# Designing a minibinder for a tRNA methyltransferase

A tyrosine on a helix of the target, with an arginine and a methionine about one turn along, marks this site, offering both a ring to pack against and a hydroxyl for hydrogen bonding. The target is tRNA (guanine-N(7)-)-methyltransferase from Eubacteriales, possibly a single domain of it, and the binder has 94 residues. Every structure here, and every gain, loss or tie, is a computed estimate and not a measurement.

Target sequence: MRMRKKWWALPELKESPIFRYRPMENKGKWREDFGNDNPIYLELGSGMGSFINYLKNTFKNKNFVGIDMEEGCLVYAKRMLEEEDASNVRLVLADIRNVDEYFQENEVEEIYINFPNPWPKNKQHKRRLTYPDQLKMYKKILKSDGTIRLKTDDQGLYESSLKYFESEGFEIIFKTDDLAVDEFQDDFISEYETKWRSQDVKIKAILVRNVK

Starting binder: SEEAARDRIAFDSFLLALLKLMDAVLKKNDGGGGDDDDDDDELARRLLQQLEELEEETKKKVDDAVNDPERRRQAQDQLKLVRFAKEDLEKALQ

Here is the predicted structure of the unmutated complex.
């Protein structure tokens, strides 16, 4: 059987009540779009929606916006999110590098950046979601004392992002190049032993506060 | 938890790689018989096989997580994602 049919994503997304095709029209109006005054939480690179699905189901008094450039990822996120009440979540297919066109100054409470593309070559560093040009935009849209959480498996991105955050005046609240296993995980070592044997990946994390 | 986050990273990275390969194969709309069409069919069949293997692995994660509701929920989400990808690939191959 030849694979000649286009199976994409965008027509399904456009019919979804949680998808926002023109996010610039929501600038300064996200709480109005959600129909409440709950704070706005933003995931940059929301992928297939596993993280934001957990958040929207766990924190019913928070509004979540997921942005990704991959419509195939977003259509799966949409299907997952819509299996349960999705009134506090929205999906956006847009260029993340233009995020200040989608959110007004001080509109966002917290930004999540989970496992972004590390762009390891020097000529690629400007593509990083934590590059200083991007941080200037995040500083604008975040409220005073708003936060950014970065998680990555890439040491180079971790080290560079620390410098980027400092250079743009963010306060580093927490950092680690090996996110600690809490003391109770040793009591459940059998599952961790399988993890350690199959992959040796250390999770790096940075939490910063927006100082305005 | 940290263990759950590490598992999610590995799964998301692998599935995303499979989805990008699916997208590349599905966007080839060049008609006509030839070696390219046979290679696309073989690649699609291998993709479906990989998704079936991933589904079975993920089913095991759900079963293994019976005593950890958070990990079970994550594994159930992962299983849904695999099944979405399988459905879309199967529709494209009809």
């Amino acid at each position: 059987m030849r694979m000649r049919k286009k199976w994409w994503a965008l027509p399904e997304l456009k019919e979804s009540p949680i998808f926002r095709y023109r996010p610039m029209e929501n600038k300064g109006k996200w709480r109005e779009d959600f129909g409440n005054d709950n704070p706005i939480y933003l995931e940059l690179g929301s992928g297939m929606g596993s993280f934001i699905n957990y958040l929207k189901n766990t924190f019913k008094n928070k509004n979540f916006v997921g942005i990704d450039m991959e419509e195939g990822c977003l259509v799966y996120a949409k299907r997952m999110l819509e299996e349960e009440d999705a009134s506090n979540v929205r999906l956006v297919l847009a260029d993340i590098r233009n995020v200040d066109e989608y959110f007004q100054e001080n509109e966002v409470e917290e930004i999540y950046i989970n496992f972004p593309n590390p762009w390891p070559k020097n000529k690629q560093h400007k593509r990083r979601l934590t590059y200083p040009d991007q941080l200037k935009m995040y500083k604008k849209i975040l409220k005073s004392d708003g936060t950014i959480r970065l998680k990555t498996d890439d040491q180079g991105l971790y080290e560079s992002s620390l410098k980027y955050f400092e250079s743009e005046g963010f306060e580093i609240i927490f950092k680690t190049d090996d996110l600690a296993v809490d003391e109770f995980q040793d009591d459940f070592i059998s599952e961790y032993e399988t993890k350690w044997r199959s992959q040796d990946v250390k999770i790096k994390a940075i939490l910063v506060r927006n100082v305005k | 938890s940290e263990e759950a986050a590490r598992d999610r990273i590995a799964f998301d990275s692998f599935l995303l790689a499979l989805l990008k390969l699916m997208d590349a194969v599905l966007k080839k709309n060049d008609g006509g018989g030839g070696d390219d069409d046979d290679d696309d069919d073989e690649l699609a069949r291998r993709l479906l096989q990989q998704l079936e293997e991933l589904e079975e692995e993920t089913k095991k994660k759900v079963d293994d997580a019976v005593n950890d509701p958070e990990r079970r929920r994550q594994a159930q989400d992962q299983l849904k994602l695999v099944r979405f990808a399988k459905e879309d690939l199967e529709k494209a191959l009809q």

The tyrosine is the target's Tyr76. The binder surrounds it with Leu19 from helix 2 and Leu81, Phe84, Ala85 and Asp88 from helix 4, while helix 1 lies near the target's Tyr192 and Trp196. Each step changes the binder and compares the result with the reference, the best design so far.

## Helix 4 and the face around Tyr76

Step 1 changes lysine 20 to alanine and aspartate 77 to serine, and computed binding drops sharply. In the reference, Lys20 only grazes the target's Glu70, and Asp77 packs against the target's Met80. The variant has no reliable placement on the target. Both side chains get shorter, but their effects cannot be separated.

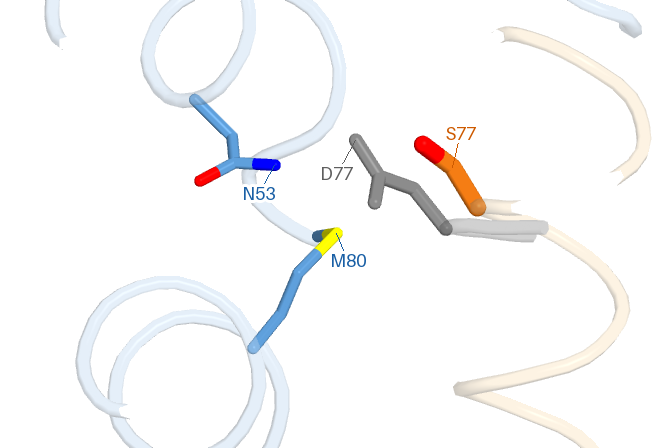
Aspartate 77 to serine near the target's Asn53 and Met80, with the old side chain in gray, the new one in orange and target residues in blue. These views use one predicted model apiece and draw its polar contacts as dashes; only those that persist from model to model count as bonds in the text.

Step 2 takes aspartate 7 to glutamine, lysine 28 to methionine and lysine 80 to glycine. The design ranks far lower, and its position becomes uncertain. Of the three, only Lys80 holds a steady contact, a salt bridge with the target's Glu83. Glycine removes that pairing and tends to loosen a helix, which makes it a plausible suspect.

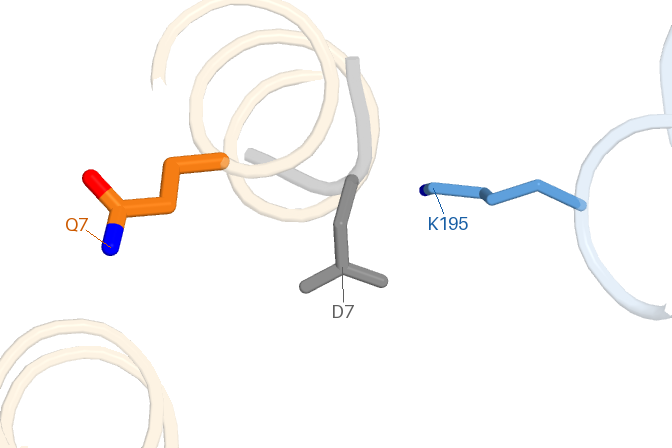
Aspartate 7 to glutamine near the target's Lys195, with the variant laid onto the reference pose.

In step 3, arginine 73 to lysine, the binder is predicted to bind much worse. Arg73 merely brushes the target's Tyr54, and lysine keeps the positive charge, yet the model no longer settles on a complex. The contacts do not explain this.

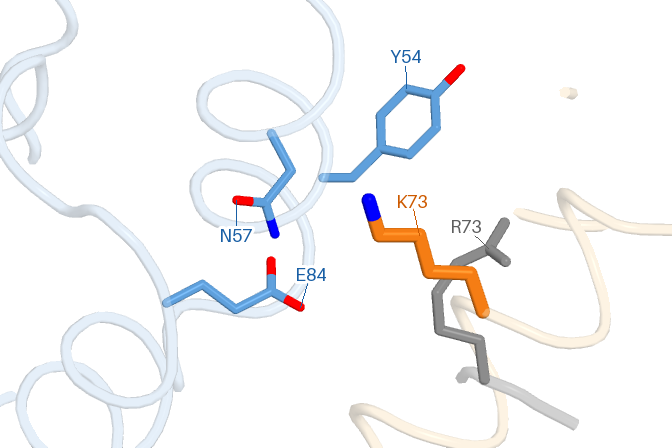
Arginine 73 to lysine near the target's Tyr54, Asn57 and Glu84.

Step 4 combines arginine 73 to glutamate, aspartate 88 to tyrosine and leucine 93 to methionine. By the model, it is far less likely to bind, and no dependable pose emerges. Leu93 has no steady partner, but Asp88 packs on the target's Trp7, hydrogen bonds to Tyr76 and forms a salt bridge with Arg79. Tyrosine cannot supply that charge, though the reversal at position 73 may also matter.

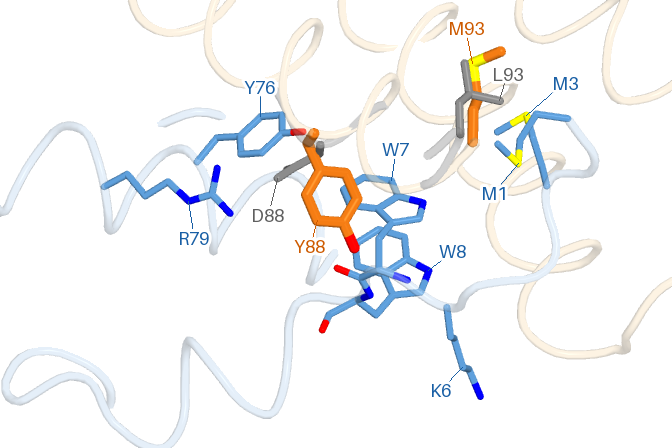
Aspartate 88 to tyrosine and leucine 93 to methionine, laid onto the reference pose near the target's Met3, Trp7, Tyr76 and Arg79.

Step 5 changes only aspartate 88 to leucine, and computed binding falls steeply. Leucine branches much as aspartate does, but it can neither accept a hydrogen bond from the target's Tyr76 nor balance Arg79. The binder loses its defined placement, which suggests that this spot needs the carboxylate.

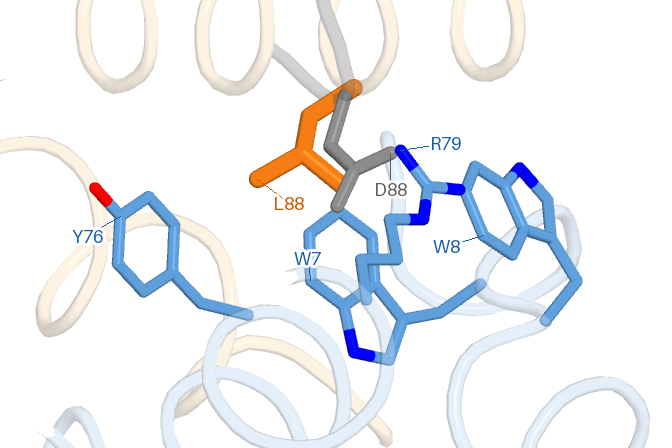
Aspartate 88 to leucine beside the target's Trp7, Trp8, Tyr76 and Arg79.

Step 6 brings asparagine 29 to glutamate, phenylalanine 84 to glutamine and leucine 93 to aspartate. It ranks far below the reference, without a trustworthy pose. Asn29 hardly meets the target's Arg4, whereas Phe84 covers Tyr76, Arg79 and Met80. Replacing that ring with a flexible, polar side chain probably costs packing, though the other changes may contribute.

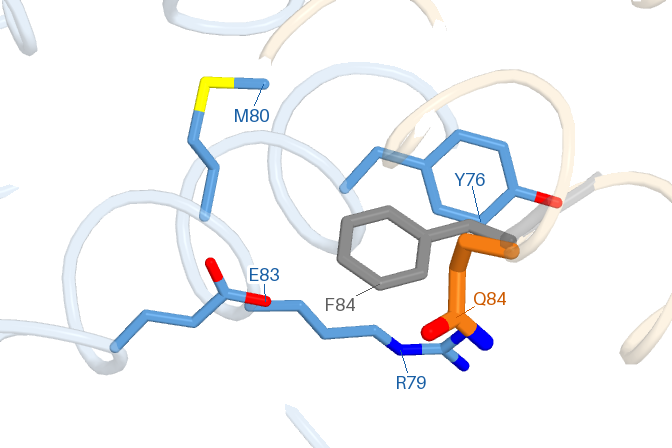
Phenylalanine 84 to glutamine, laid onto the reference pose by the target's Tyr76, Arg79, Met80 and Glu83.

## Around the target's Met80, Glu70 and Tyr192

With aspartate 77 to asparagine in step 7, computed binding stays about level, and the reference is kept. The pose shifts, but Asn77 rests on the target's Met80 just as Asp77 does. A neutral side chain of the same size serves, so the charge appears dispensable.

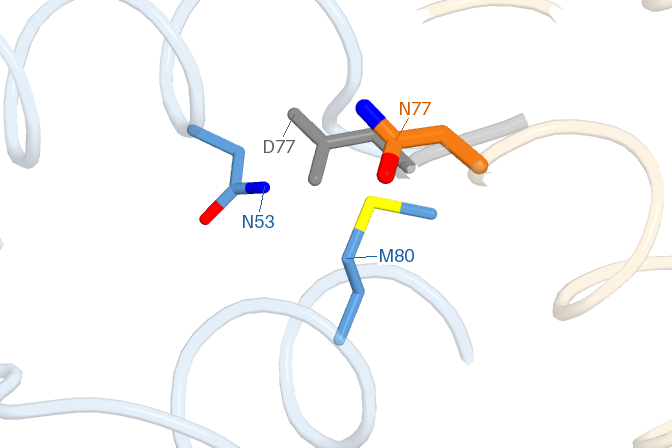
Aspartate 77 to asparagine near the target's Asn53 and Met80.

Step 8, lysine 20 to leucine, ranks about the same and is not carried forward. Either side chain makes only glancing contact with the target's Glu70, so the lysine's charge seems to add little. The binder moves, bringing its Leu19 against the target's Trp7, with no net benefit.

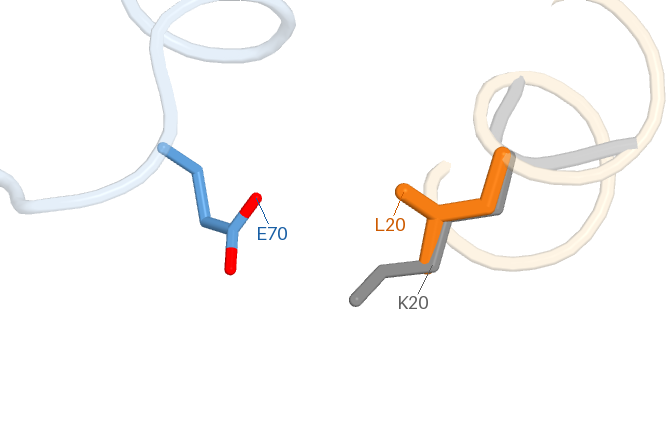
Lysine 20 to leucine near the target's Glu70, with the old binder laid onto the new pose.

Step 9 changes glutamate 3 to valine and alanine 85 to lysine, and the design is predicted to bind far worse. In the reference, Glu3 packs and makes a backbone hydrogen bond at the target's Tyr192, and Ala85 sits against Tyr76. The variant cannot be placed with confidence. Valine is a poorer helix former, and lysine brings positive charge toward the target's Arg79; either could be responsible.

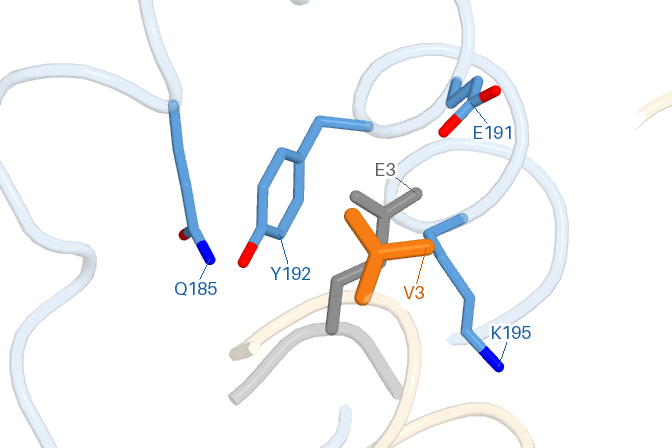
Glutamate 3 to valine, laid onto the reference pose near the target's Glu191, Tyr192 and Lys195.

Step 10 pairs lysine 80 to glutamate with alanine 85 to methionine. Computed binding goes down, and the pose is uncertain. Glutamate would turn the salt bridge with the target's Glu83 into a meeting of like charges, a reasonable cause of the loss. The effect of methionine beside the target's Tyr76 cannot be read from this pair.

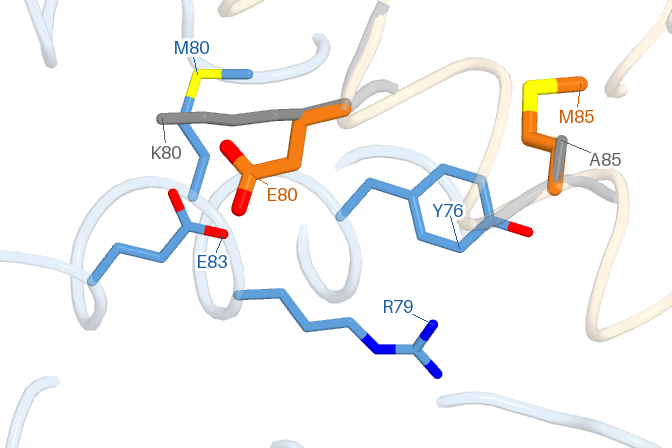
Lysine 80 to glutamate and alanine 85 to methionine, laid onto the reference pose by the target's Tyr76, Arg79, Met80 and Glu83.

## Helices 2 and 4 at the target's Trp7 and Trp8

Step 11 changes aspartate 23 to glutamate. The design ranks higher and becomes the reference. Asp23 scarcely reaches the target's Trp7, but Glu23, one methylene longer, packs against it in a shifted pose. The extra reach appears to outweigh the cost of placing a negative charge near the target's Glu70 and Glu71.

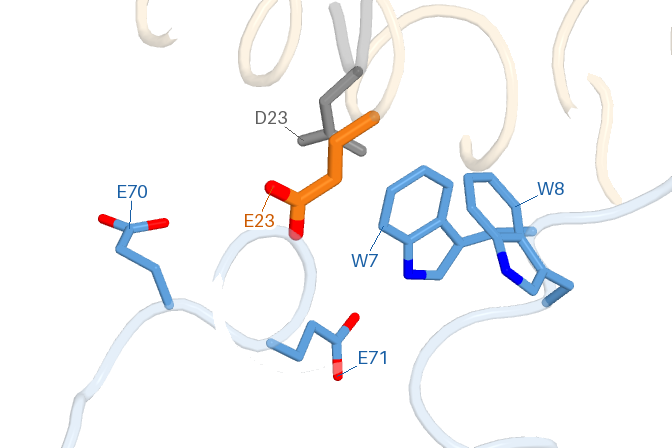
Aspartate 23 to glutamate among the target's Trp7, Trp8, Glu70 and Glu71.

In step 12, leucine 26 to glycine and phenylalanine 84 to proline make the binder much less likely to bind, by the model. Leu26 packs on the target's Met3, Trp7 and Trp8, and Phe84 on Tyr76 and Arg79. No convincing complex remains. Both replacements remove hydrophobic surface and disfavor helices, so the fold itself may suffer.

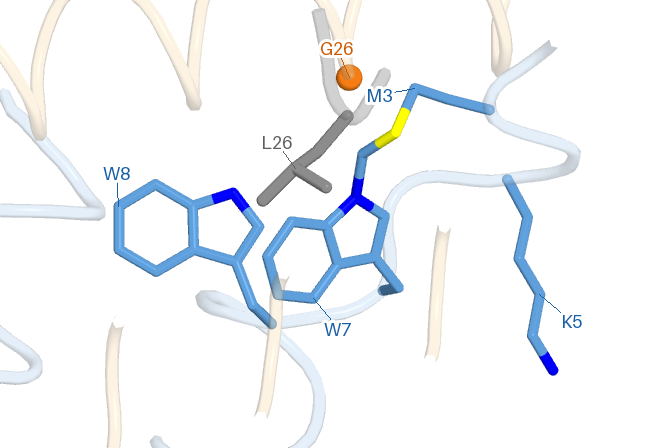
Leucine 26 to glycine near the target's Met3, Lys5, Trp7 and Trp8.

Step 13 takes aspartate 12 to lysine, aspartate 30 to glutamate and alanine 85 to threonine, and computed binding goes far down. Neither aspartate has a steady target contact, while Ala85 touches the target's Tyr76. Threonine's branch near the backbone may suit the helix poorly, but with no reliable pose the cause stays open.

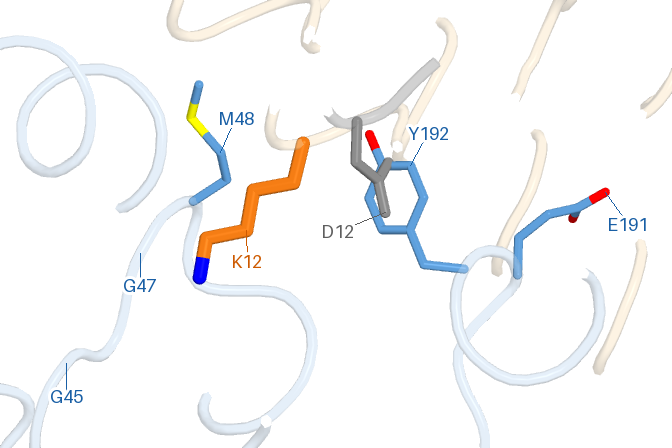
Aspartate 12 to lysine near the target's Met48, Glu191 and Tyr192.

Step 14 tries aspartate 88 to leucine on the current reference, and it ranks far lower. Here Asp88 packs on the target's Trp8 and keeps its bonds to Tyr76 and Arg79. Leucine again leaves the binder without a clear position, strengthening the inference that those polar bonds anchor it.

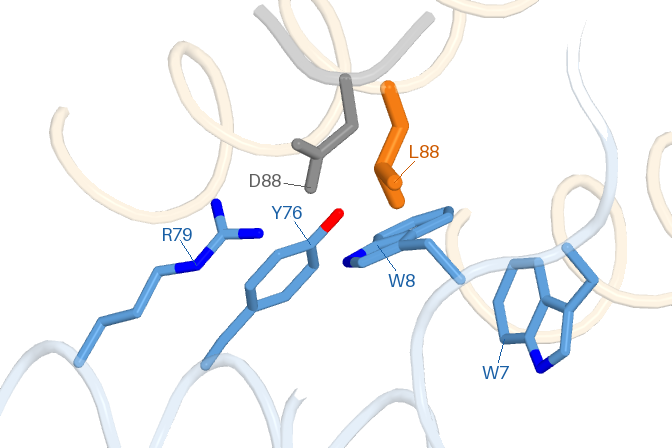
Aspartate 88 to leucine, laid onto the reference pose by the target's Trp7, Trp8, Tyr76 and Arg79.

Step 15 combines glutamate 23 to aspartate, leucine 26 to glutamate and phenylalanine 84 to tryptophan. It is predicted to bind about equally well, so the reference stands. Position 23 lets go of the target's Trp7, and position 26 trades Met3 and the tryptophans for Lys5. Meanwhile Trp84 extends its packing to the target's Met80 and Glu83, and the shifted helix 2 picks up contacts with Met48, Glu70 and Trp7. Gains and losses may cancel.

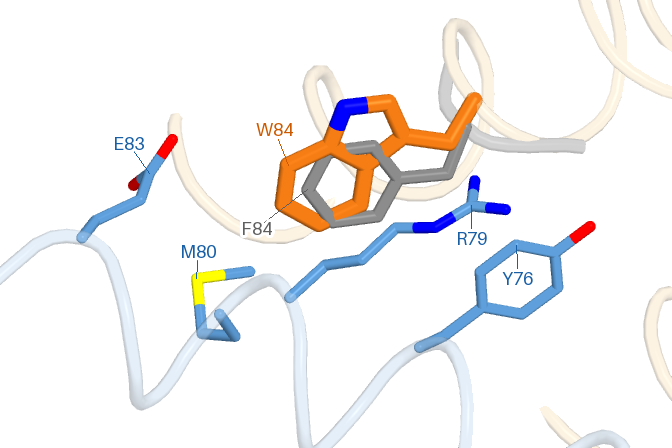
Phenylalanine 84 to tryptophan against the target's Tyr76, Arg79, Met80 and Glu83.

## The target's N-terminal loop and the neighboring helices

Step 16 changes alanine 85 to methionine and lysine 91 to glutamate. Computed binding goes up, and both changes enter the reference. Met85 packs on the target's Tyr76, as alanine does, while position 91 goes from no steady contact to a salt bridge with the target's Lys5. As the pose shifts, the binder's Arg73 also pairs with the target's Glu84, and Leu19 meets Cys73. Neither change is isolated, but Met85 is evidently tolerated, which points toward Glu80 as the trouble in step 10.

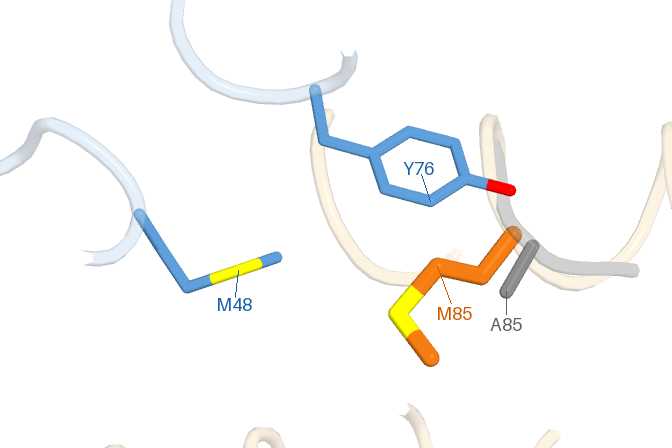
Alanine 85 to methionine beside the target's Met48 and Tyr76.

Step 17, lysine 27 to tyrosine with aspartate 41 to alanine, leaves computed binding essentially unchanged and is set aside. Tyr27 keeps lysine's contact with the target's Trp7, adds Trp8 and hydrogen bonds to the backbone of Ala9. Position 41 has no steady partner in either form. The pose moves, however, and the binder's Asp88 loses contact with the target's Lys5 and Trp8, perhaps offsetting the local gain.

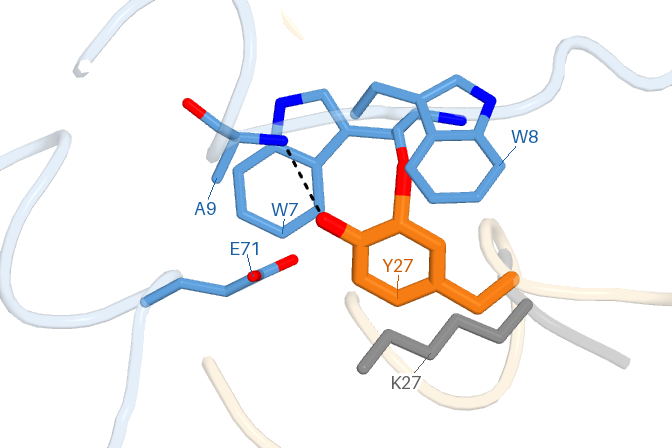
Lysine 27 to tyrosine near the target's Trp7, Trp8, Ala9 and Glu71.

Step 18 makes the changes alanine 5 to aspartate, asparagine 29 to histidine and phenylalanine 84 to tryptophan. The design is predicted to bind better and becomes the reference. Position 5 gives up its contact with the target's Trp196. His29 packs on the target's Met3 and hydrogen bonds to its backbone, where asparagine only skims Arg4. Trp84 retains the target's Tyr76, Arg79 and Met80 and adds Glu83. Both new rings plausibly help, but the credit cannot be divided.

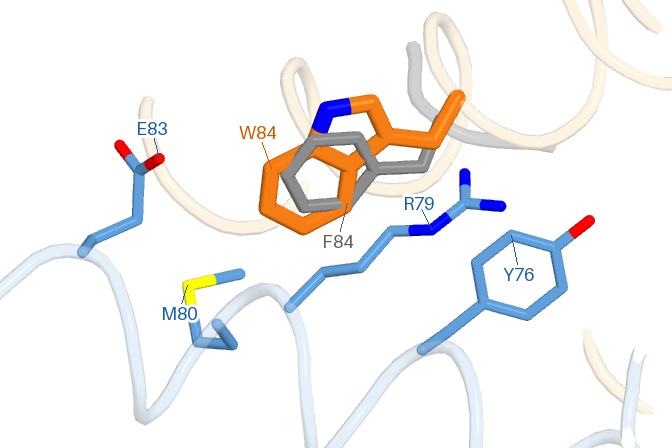
Phenylalanine 84 to tryptophan over the target's Tyr76, Arg79, Met80 and Glu83.

## What the target wants

The best design overall comes from step 18 and carries Asp5, Glu23, His29, Trp84, Met85 and Glu91. It ranks far higher than the start, and its interface is predicted with confidence.

Final binder: SEEADRDRIAFDSFLLALLKLMEAVLKKHDGGGGDDDDDDDELARRLLQQLEELEEETKKKVDDAVNDPERRRQAQDQLKLVRWMKEDLEEALQ

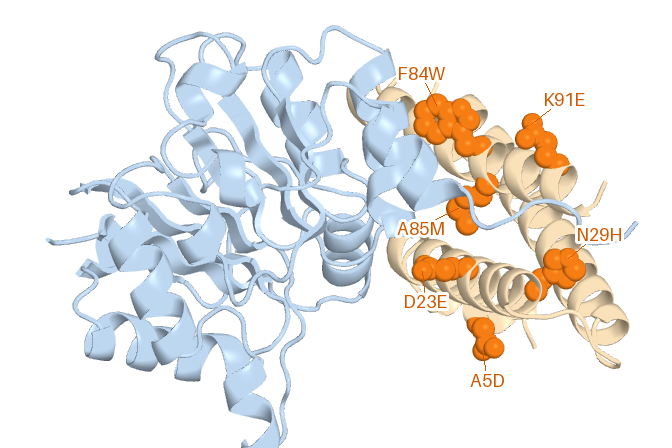
The final complex, with the target in pale blue, the binder in pale orange and side chains that differ from the start as orange spheres.

The predictions favor a binder built around the target's Tyr76. Aspartate at binder position 88 has the firmest support, bonding to both Tyr76 and Arg79. Beside it, they favor an aromatic ring at 84, methionine or alanine at 85, and lysine at 80 facing the target's Glu83. The binder's Leu15, Leu19 and Leu81 provide hydrophobic cover for the target's Met48, though they are never varied.

Toward the target's N-terminus, the favored design reaches Trp7 with glutamate at 23, packs Met3 with leucine at 26 and histidine at 29, and answers Lys5 with glutamate at 91. Of these, only the glutamate at 23 is supported by a single change.

The predictions argue against losing the carboxylate at 88 and against replacing Arg73, even with lysine. More tentatively, because the changes come in groups, they disfavor an acid at 80, glutamine at 84, lysine or threonine at 85, and glycine or proline within the contacting helices.